# Side-chain changes in a minibinder against a RelE/ParE family toxin

The target was a bacterial RelE/ParE family toxin from a type II toxin-antitoxin system.

Target sequence: MRGYGKGWRRSPKAKRYRLAKSSPPCEKRMAYEVRLAKRAIRDLSHIYETINAESSQAAALWFRGLEAAIFSLETHPERCAMTPERSNVRHLLYGNKPHIYRVLFTVDEERRVVSVAQIRHGARHPIHP

Starting binder sequence: MNKEIKLMKAYFPGMPRSDLERLEELLMSGKTKEFEEMAREKLSERSFKMFVDLMYDLKERSQ

Co-folded model of the target and the binder:
């Protein structure tokens, strides 16, 4: 009386895991191409100028860390929350006070592209009426 | 020290000063192919692309 695989008697725990957490379903995990808009490149150069004016050695290390954080979006970019302002824009926070920045990006799942649109100083929350 | 050399040091921390100055000379004189060939040697493809974009932005702004 054997004809079942082990999985038949154990319903996928993925269903209960999914209910317990807001994890997305497992999909193909292919690397994304990270592209920076011209605006984002300009933002990066200005950020480096600002940081470098305070400390050139620390600025170099900090900046290469920012680069690494941006390229970490090649995998699992959906781990970053969507912004409150826009439902399809996500943000990644990087840095330490007083140099905390928000990397704003979108994800194109069909093309497997992360488009970094801007990098903004995040020292305070937006003012809302 | 100018903005270009400072950023180059972040990307090429062990590069001798004479090489940094050569790299800057290639950038500022518009020898784009030579500049990119020299820069590519020690960077990953993605770091190379970002570095080049940043250098061109800095050059454009210095007018």
């Amino acid at each position: 009386m054997r004809g079942y695989g082990k999985g038949w008697r154990r319903s996928p725990k993925a269903k209960r895991y999914r209910l317990a957490k807001s994890s997305p379903p497992c999909e193909k995990r292919m690397a994304y191409e990270v592209r920076l808009a011209k605006r984002a490149i300009r933002d990066l150069s200005h950020i480096y100028e600002t940081i470098n004016a305070e400390s050139s050695q620390a600025a170099a290390l900090w900046f290469r860390g920012l680069e690494a954080a941006i390229f970490s979006l090649e995998t699992h970019p959906e781990r970053c929350a969507m912004t409150p302002e826009r439902s399809n824009v996500r943000h990644l926070l990087y840095g330490n006070k007083p140099h905390i920045y928000r990397v704003l990006f979108t994800v194109d799942e069909e093309r497997r592209v992360v488009s970094v649109a801007q990098i903004r100083h995040g020292a305070r929350h937006p003012i809302h009426p | 020290m100018n903005k270009e050399i400072k950023l180059m040091k972040a990307y090429f921390p062990g590069m001798p000063r004479s090489d940094l100055e050569r790299l800057e000379e290639l950038l500022m004189s518009g020898k784009t192919k030579e500049f990119e060939e020299m820069a590519r040697e020690k960077l990953s493809e993605r770091s190379f692309k970002m570095f080049v974009d940043l250098m061109y932005d800095l050059k454009e702004r210095s007018q």

Every structure and outcome below reflects a computed view of the interface, not a laboratory measurement.

## 1. D53S and L58I

Against the target, the D53S/L58I candidate was predicted to perform worse than the starting design. Both changes lay in binder helix 4, where S53 still touched target I41 and I58 still touched target S45. Binder Y11 even gained a hydrogen bond to target E67, so the contacts did not explain the decline. The starting sequence remained the working design.

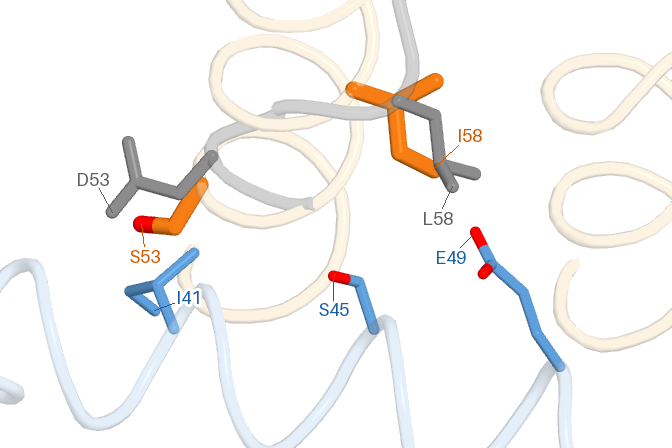
D53S and L58I beside target I41, S45 and E49, with old side chains in gray, new ones in orange and target residues in blue. Here and below, any dashes link polar atoms that lie close in one sampled model; only those that persist from model to model count as bonds in the text.

## 2. L7N and R46Y

Introducing L7N and R46Y sharply lowered predicted affinity. Binder L7, in helix 1, had rested against target Y48 and F63, while R46, in helix 4, had lain on target F71 and formed a salt bridge with target E74. The candidate could not be placed reliably on the target and was dropped. Losing either the hydrophobic contact or the charge pair may have been responsible.

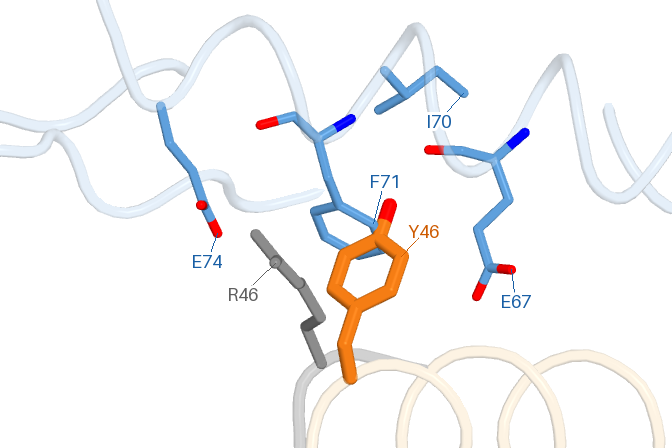
R46Y, laid onto the earlier design's pose, with target E67, I70, F71 and E74.

## 3. L7Y and D57Y

Within the binder, the L7Y and D57Y changes greatly decreased modelled affinity. No dependable binding geometry emerged, and neither change was kept. Binder D57, in helix 4, had touched target I41, paired with target R42 and hydrogen-bonded to target S45. Tyrosine could not supply that negative charge, and at position 7 its ring may have fitted poorly against target Y48 and F63.

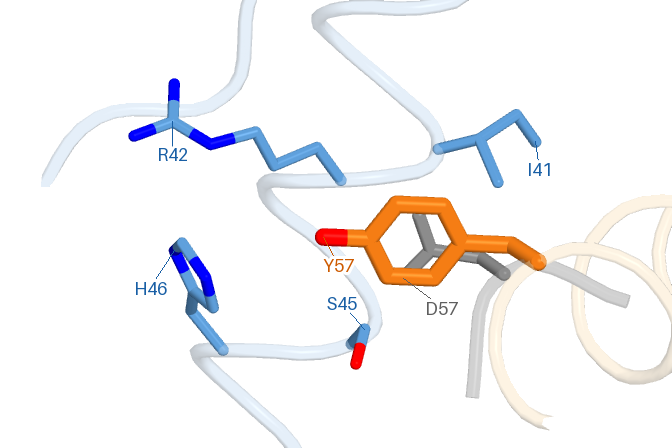
D57Y with target I41, R42, S45 and H46.

## 4. R46Y and S47G

With R46Y and S47G installed, the binder was predicted to be far inferior. Its position on the target became uncertain, and it was discarded. The changes removed the side chains that had formed a salt bridge to target E74 and a hydrogen bond to target E67. Glycine may also have loosened binder helix 4, since it tends to destabilize helices.

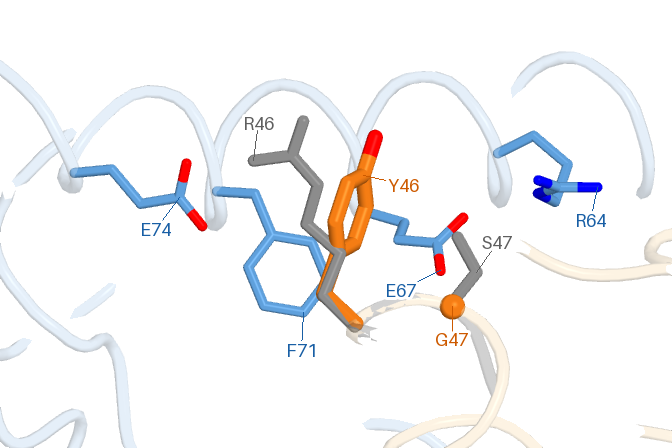
R46Y and S47G, superimposed on the earlier design's pose, with target R64, E67, F71 and E74.

## 5. K6R and L7F

The K6R/L7F candidate was computed to perform worse than the working design. In binder helix 1, R6 kept the backbone hydrogen bond to target Y48 and reached target N52. Binder F7 still met target Y48 but exchanged F63 for the polar S45 and E49, plausibly a poor trade for a hydrophobic ring. Binder D57 and L58 also lost their packing against target R42 and S45, respectively. The working design was unchanged.

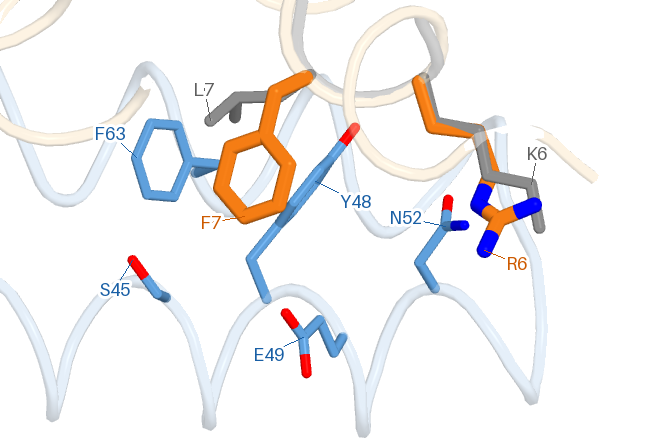
K6R and L7F with target S45, Y48, E49, N52 and F63.

## 6. R46I and D57K

Introducing R46I and D57K lowered expected affinity by a wide margin. The complex could not be modelled with confidence, and the pair was rejected. Isoleucine could not maintain the salt bridge to target E74, and lysine reversed the charge that had complemented target R42. Repulsion there was a plausible contributor, although neither change was tested alone.

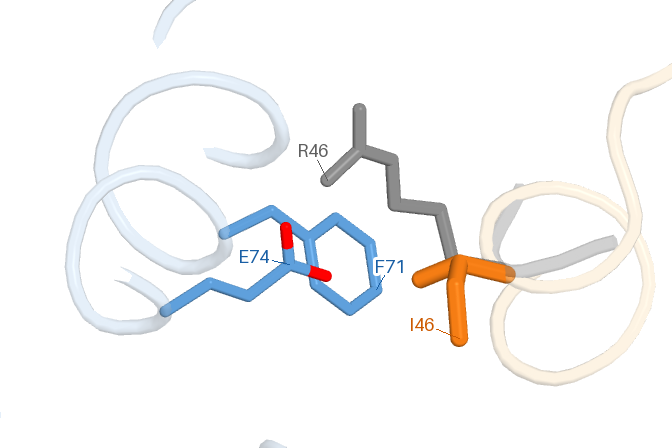
R46I, laid onto the earlier design's pose, with target F71 and E74.

## 7. R46H and D53A

Within the binder, the R46H and D53A changes increased predicted affinity. Binder H46 stayed against target F71 and replaced the salt bridge to target E74 with close packing and a hydrogen bond. Binder A53 kept the contact with target I41. Elsewhere, binder Y11 gained a hydrogen bond to target E67, while binder L58 eased away from target S45 and binder R61 lost its hydrogen bond to that serine.

A compact polar ring may have suited the neighboring aromatic and acidic target residues, and alanine offered a helix-favoring, nonpolar partner for isoleucine. The two effects could not be separated. This candidate became the working design.

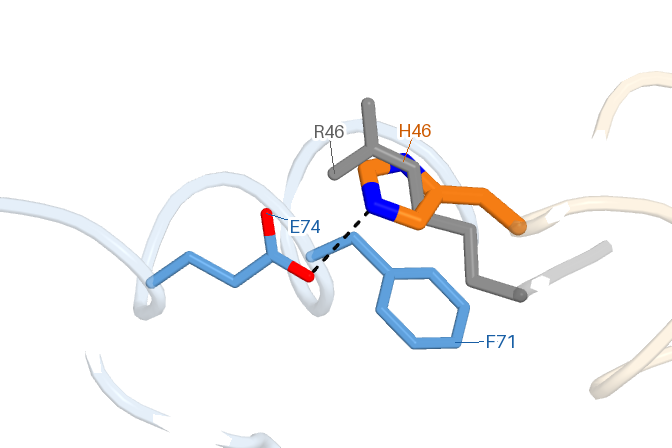
R46H with target F71 and E74.

## 8. D57S and E60Q

With D57S and E60Q installed, the binder was modelled as far inferior to the working design. In helix 4, binder D57 and E60 had formed salt bridges with target R42 and K38, respectively. Binder S57 only grazed target I41 and S45, and Q60 had no lasting partner. Other contacts shifted, including a new salt bridge from binder K6 to target E54, but apparently did not offset the lost acids. Neither change was retained.

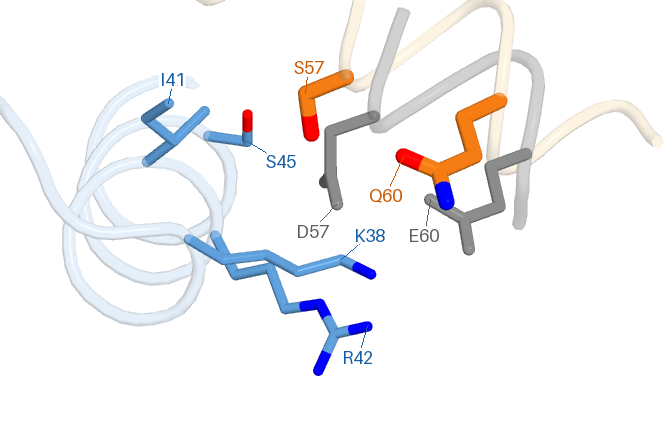
D57S and E60Q with target K38, I41, R42 and S45.

## 9. L7I and R61N

Against the target, the L7I/R61N candidate was predicted to fare worse than the working design. Binder I7 met target Y48 as leucine had, though binder A10 lost touch with target A60. In helix 4, binder R61 had paired with target E49 while lying against the like-charged target R42, whereas N61 held neither. The salt bridge may have been worth more than relief from that repulsion. The candidate was set aside.

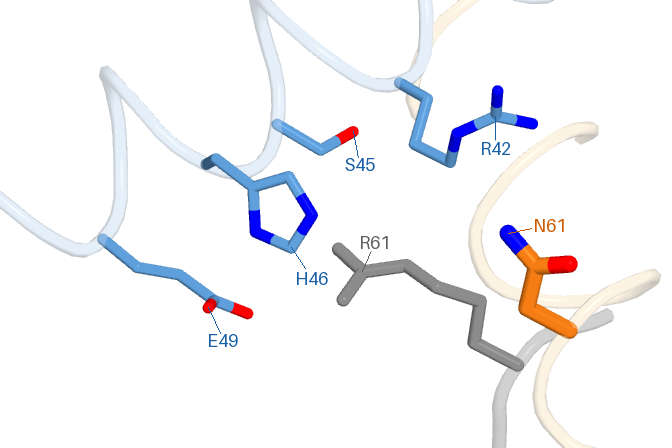
R61N with target R42, S45, H46 and E49.

## 10. Y11F and E60Q

Introducing Y11F and E60Q greatly lowered computed affinity. Binder Y11, in helix 1, had lain against target F63, R64 and E67, hydrogen-bonding to the last. Lacking the hydroxyl, F11 instead met target Y48 and made a backbone hydrogen bond to target R64, while binder A10 lost its links to target A60 and R64. Binder Q60 again gave up the salt bridge to target K38, so either change could have been costly. Both were dropped.

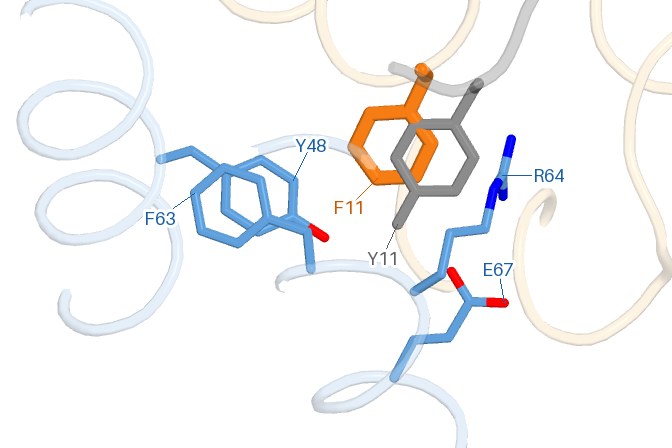
Y11F with target Y48, F63, R64 and E67.

## 11. L58M and E60F

Within binder helix 4, the L58M and E60F changes strongly decreased predicted affinity. Binder L58 had only brushed target S45 and E49, whereas M58 settled against target Y48. In helix 1, K6 gained contact with target E54 and A10 lost it with target A60. The likeliest cost was at binder F60, which forfeited the salt bridge to target K38 and found no replacement. The working design stood.

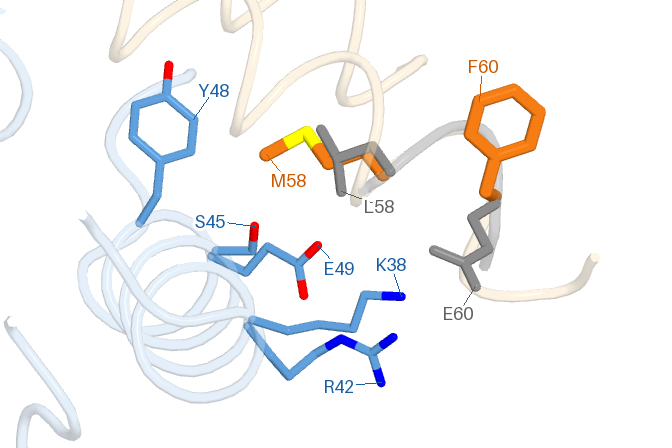
L58M and E60F with target K38, R42, S45, Y48 and E49.

## 12. A10F and R17D

With A10F and R17D installed, the binder was predicted to be superior to the working design. Binder A10, in helix 1, had touched target Y48 and A60. Phenylalanine kept those contacts and the backbone hydrogen bond to target R64, and also spread across target A53, E54, F63 and R64. In exchange, binder K3 left target E49, binder Y11 left target F63, and binder K6 lost its backbone hydrogen bond to target Y48.

Binder position 17, in helix 2, made no persistent target contact before or after. The ring filling a largely hydrophobic pocket was therefore the likelier cause, although an indirect effect of the charge reversal could not be excluded. Both changes joined R46H and D53A in the working design.

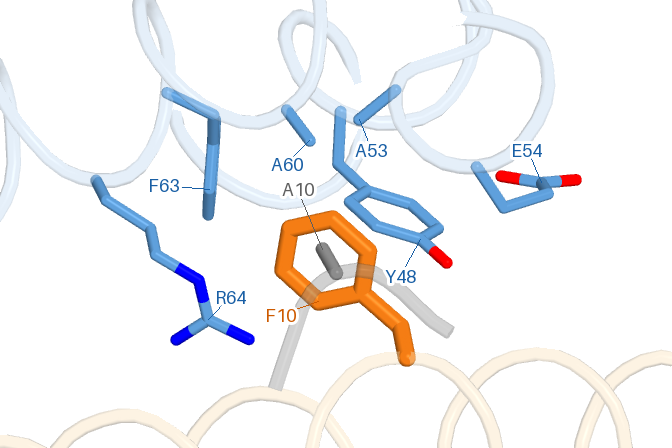
A10F with target Y48, A53, E54, A60, F63 and R64.

## 13. L23I and K49R

Against the target, the L23I/K49R candidate was modelled as weaker than the working design. Binder position 23, in helix 2, engaged the target in neither form. In helix 4, R49 kept lysine's contact with target F71 and added a hydrogen bond to the backbone of target V34. These contacts did not account for the decline, and the changes were not adopted.

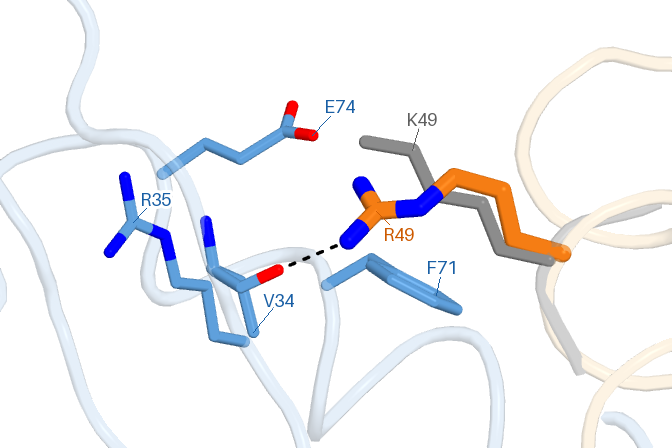
K49R with target V34, R35, F71 and E74.

## 14. K49R and L58K

Introducing K49R and L58K lowered predicted affinity. Binder R49 again met target F71 and the V34 backbone, now adding a salt bridge to target E74. Binder K58 turned a marginal contact with target E49 into a salt bridge. Exposed charge pairs often barely repay the cost of displacing water, but the contacts themselves gave no reason for a loss. The candidate was not kept.

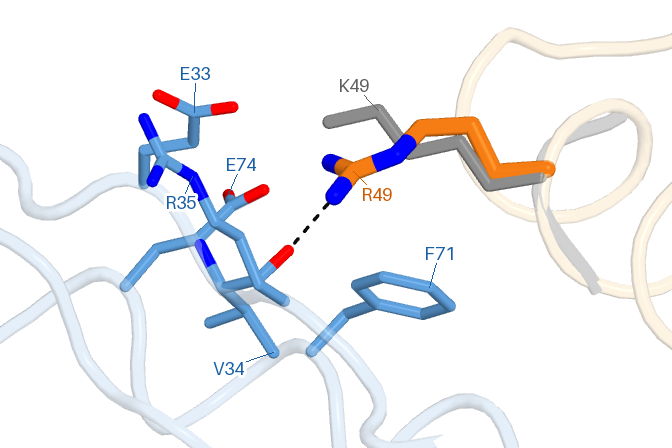
K49R with target E33, V34, R35, F71 and E74.

## 15. H46R and K49R

Within the binder, the H46R and K49R changes decreased expected affinity. Both arginines lay against target F71, with R46 restoring its salt bridge to target E74 and R49 reaching the backbone of target V34. Binder M50 and D57 gained packing against target L36 and R42, respectively, but binder S47 lost its hydrogen bond to target E67. Because the other K49R candidates had also declined, the loss could not be assigned to removing histidine. The working design kept H46 and K49.

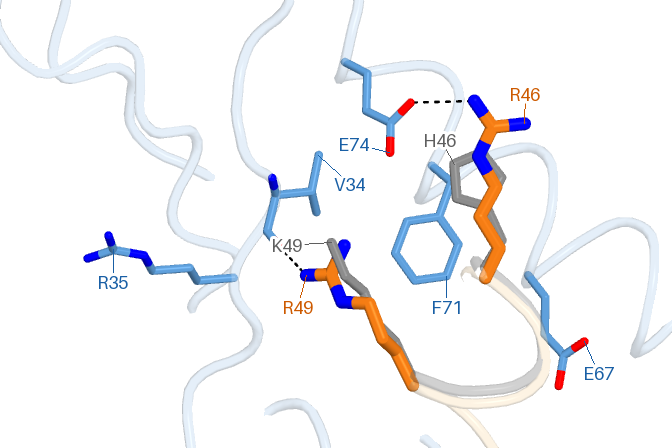
H46R and K49R with target V34, R35, E67, F71 and E74.

## 16. S29A and S47D

With S29A and S47D installed, the binder was predicted to be roughly equivalent to the working design. Binder position 29, in helix 2, had no stable target partner either way. Binder D47 traded serine's hydrogen bond to target E67 for a salt bridge with target R64, while placing its negative charge near E67. Attraction and repulsion may have cancelled. Extra packing by binder Y11, M50 and D57 brought no evident net gain, and the working design was retained.

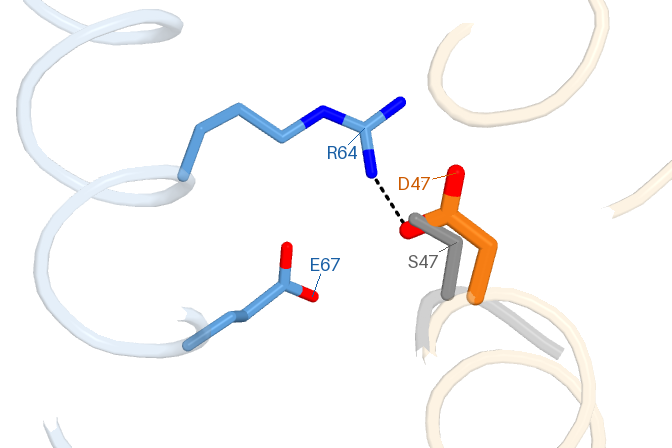
S47D with target R64 and E67.

## 17. F10L and M50N

The F10L/M50N candidate was computed to perform far worse than the working design. Binder L10 still touched target Y48, A60 and F63 and kept the backbone hydrogen bond, but no longer lay against target A53, E54 or R64. In helix 4, binder M50 had met target L44 and E67, whereas N50 met E67 and F71, and binder K49 lost its hold on target F71. Reduced hydrophobic burial at one or both sites probably outweighed new hydrogen bonds from binder L7 and S47. The pair was rejected.

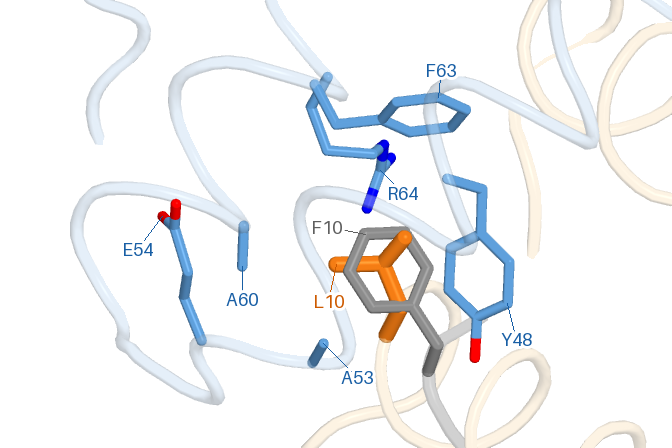
F10L with target Y48, A53, E54, A60, F63 and R64.

## 18. L54K and L58E

Introducing L54K and L58E steeply lowered modelled affinity. No reliable arrangement of the complex was found, and the candidate was discarded. Binder L54, in helix 4, had nestled against target L44, S45 and F63, so lysine would presumably have carried a charge into a mostly nonpolar patch. Glutamate at binder position 58 may also have been repelled by target E49.

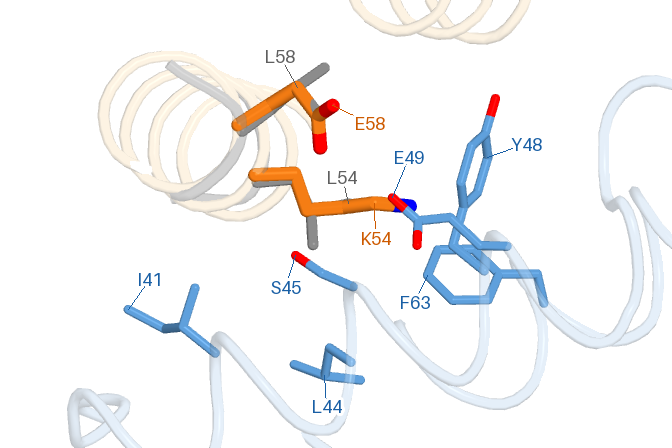
L54K and L58E, laid onto the earlier design's pose, with target I41, L44, S45, Y48, E49 and F63.

## 19. L7E and E60G

Within the binder, the L7E and E60G changes greatly decreased predicted affinity. The candidate had no well-defined position on the target and was not carried forward. Glutamate replaced the hydrophobic side chain that had rested on target Y48, and glycine removed the acid paired with target K38. Either could have undermined the interface.

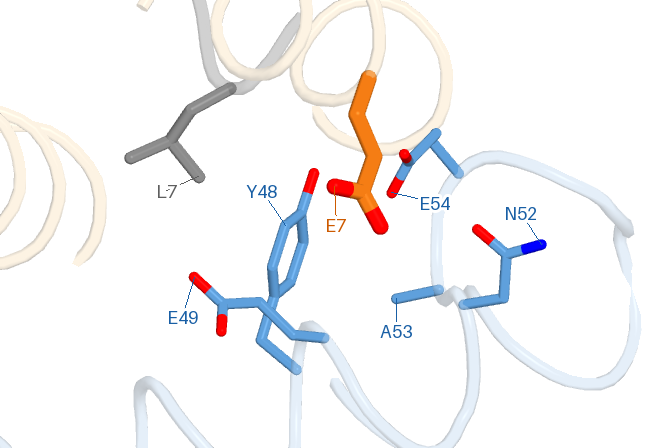
L7E, superimposed on the earlier design's pose, with target Y48, E49, N52, A53 and E54.

## The resulting design and the target's preferences

Candidate 12 was the best overall, carrying A10F, R17D, R46H and D53A. It was predicted to bind far better than the starting design, through a confidently modelled interface.

Final binder sequence: MNKEIKLMKFYFPGMPDSDLERLEELLMSGKTKEFEEMAREKLSEHSFKMFVALMYDLKERSQ

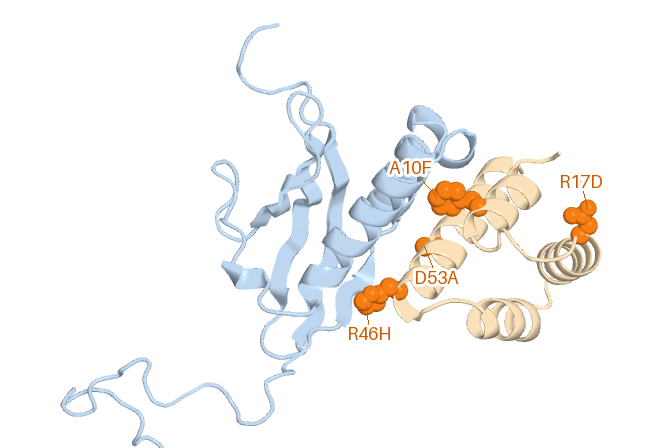
The whole final complex, with the target in pale blue, the binder in pale orange and the side chains that differ from the start as orange spheres.

The predictions favored a hydrophobic center built from binder helices 1 and 4. It comprised an aromatic ring at position 10 among target Y48, A60 and F63, leucine at 7 against target Y48, and nonpolar side chains at 50 and 54 over target L44. A small alanine at binder position 53 sufficed beside target I41.

Around that center, they favored matched polar groups: acids at binder positions 57 and 60 opposite target R42 and K38, arginine at 61 opposite target E49, and tyrosine at 11 hydrogen-bonded to target E67. Histidine at binder position 46 and lysine at 49 suited the surface around target F71, while binder position 47 accepted serine or aspartate.

Because all changes came in pairs, these single-position preferences remained inferences. The predictions most consistently disfavored candidates that removed the binder's acid at 57 or 60, replaced L7 or L58, or carried tyrosine at 46 or arginine at 49. Polar or charged side chains at binder positions 50 and 54 also accompanied large predicted losses, and extra hydrogen bonds or salt bridges alone were no assurance of a better design.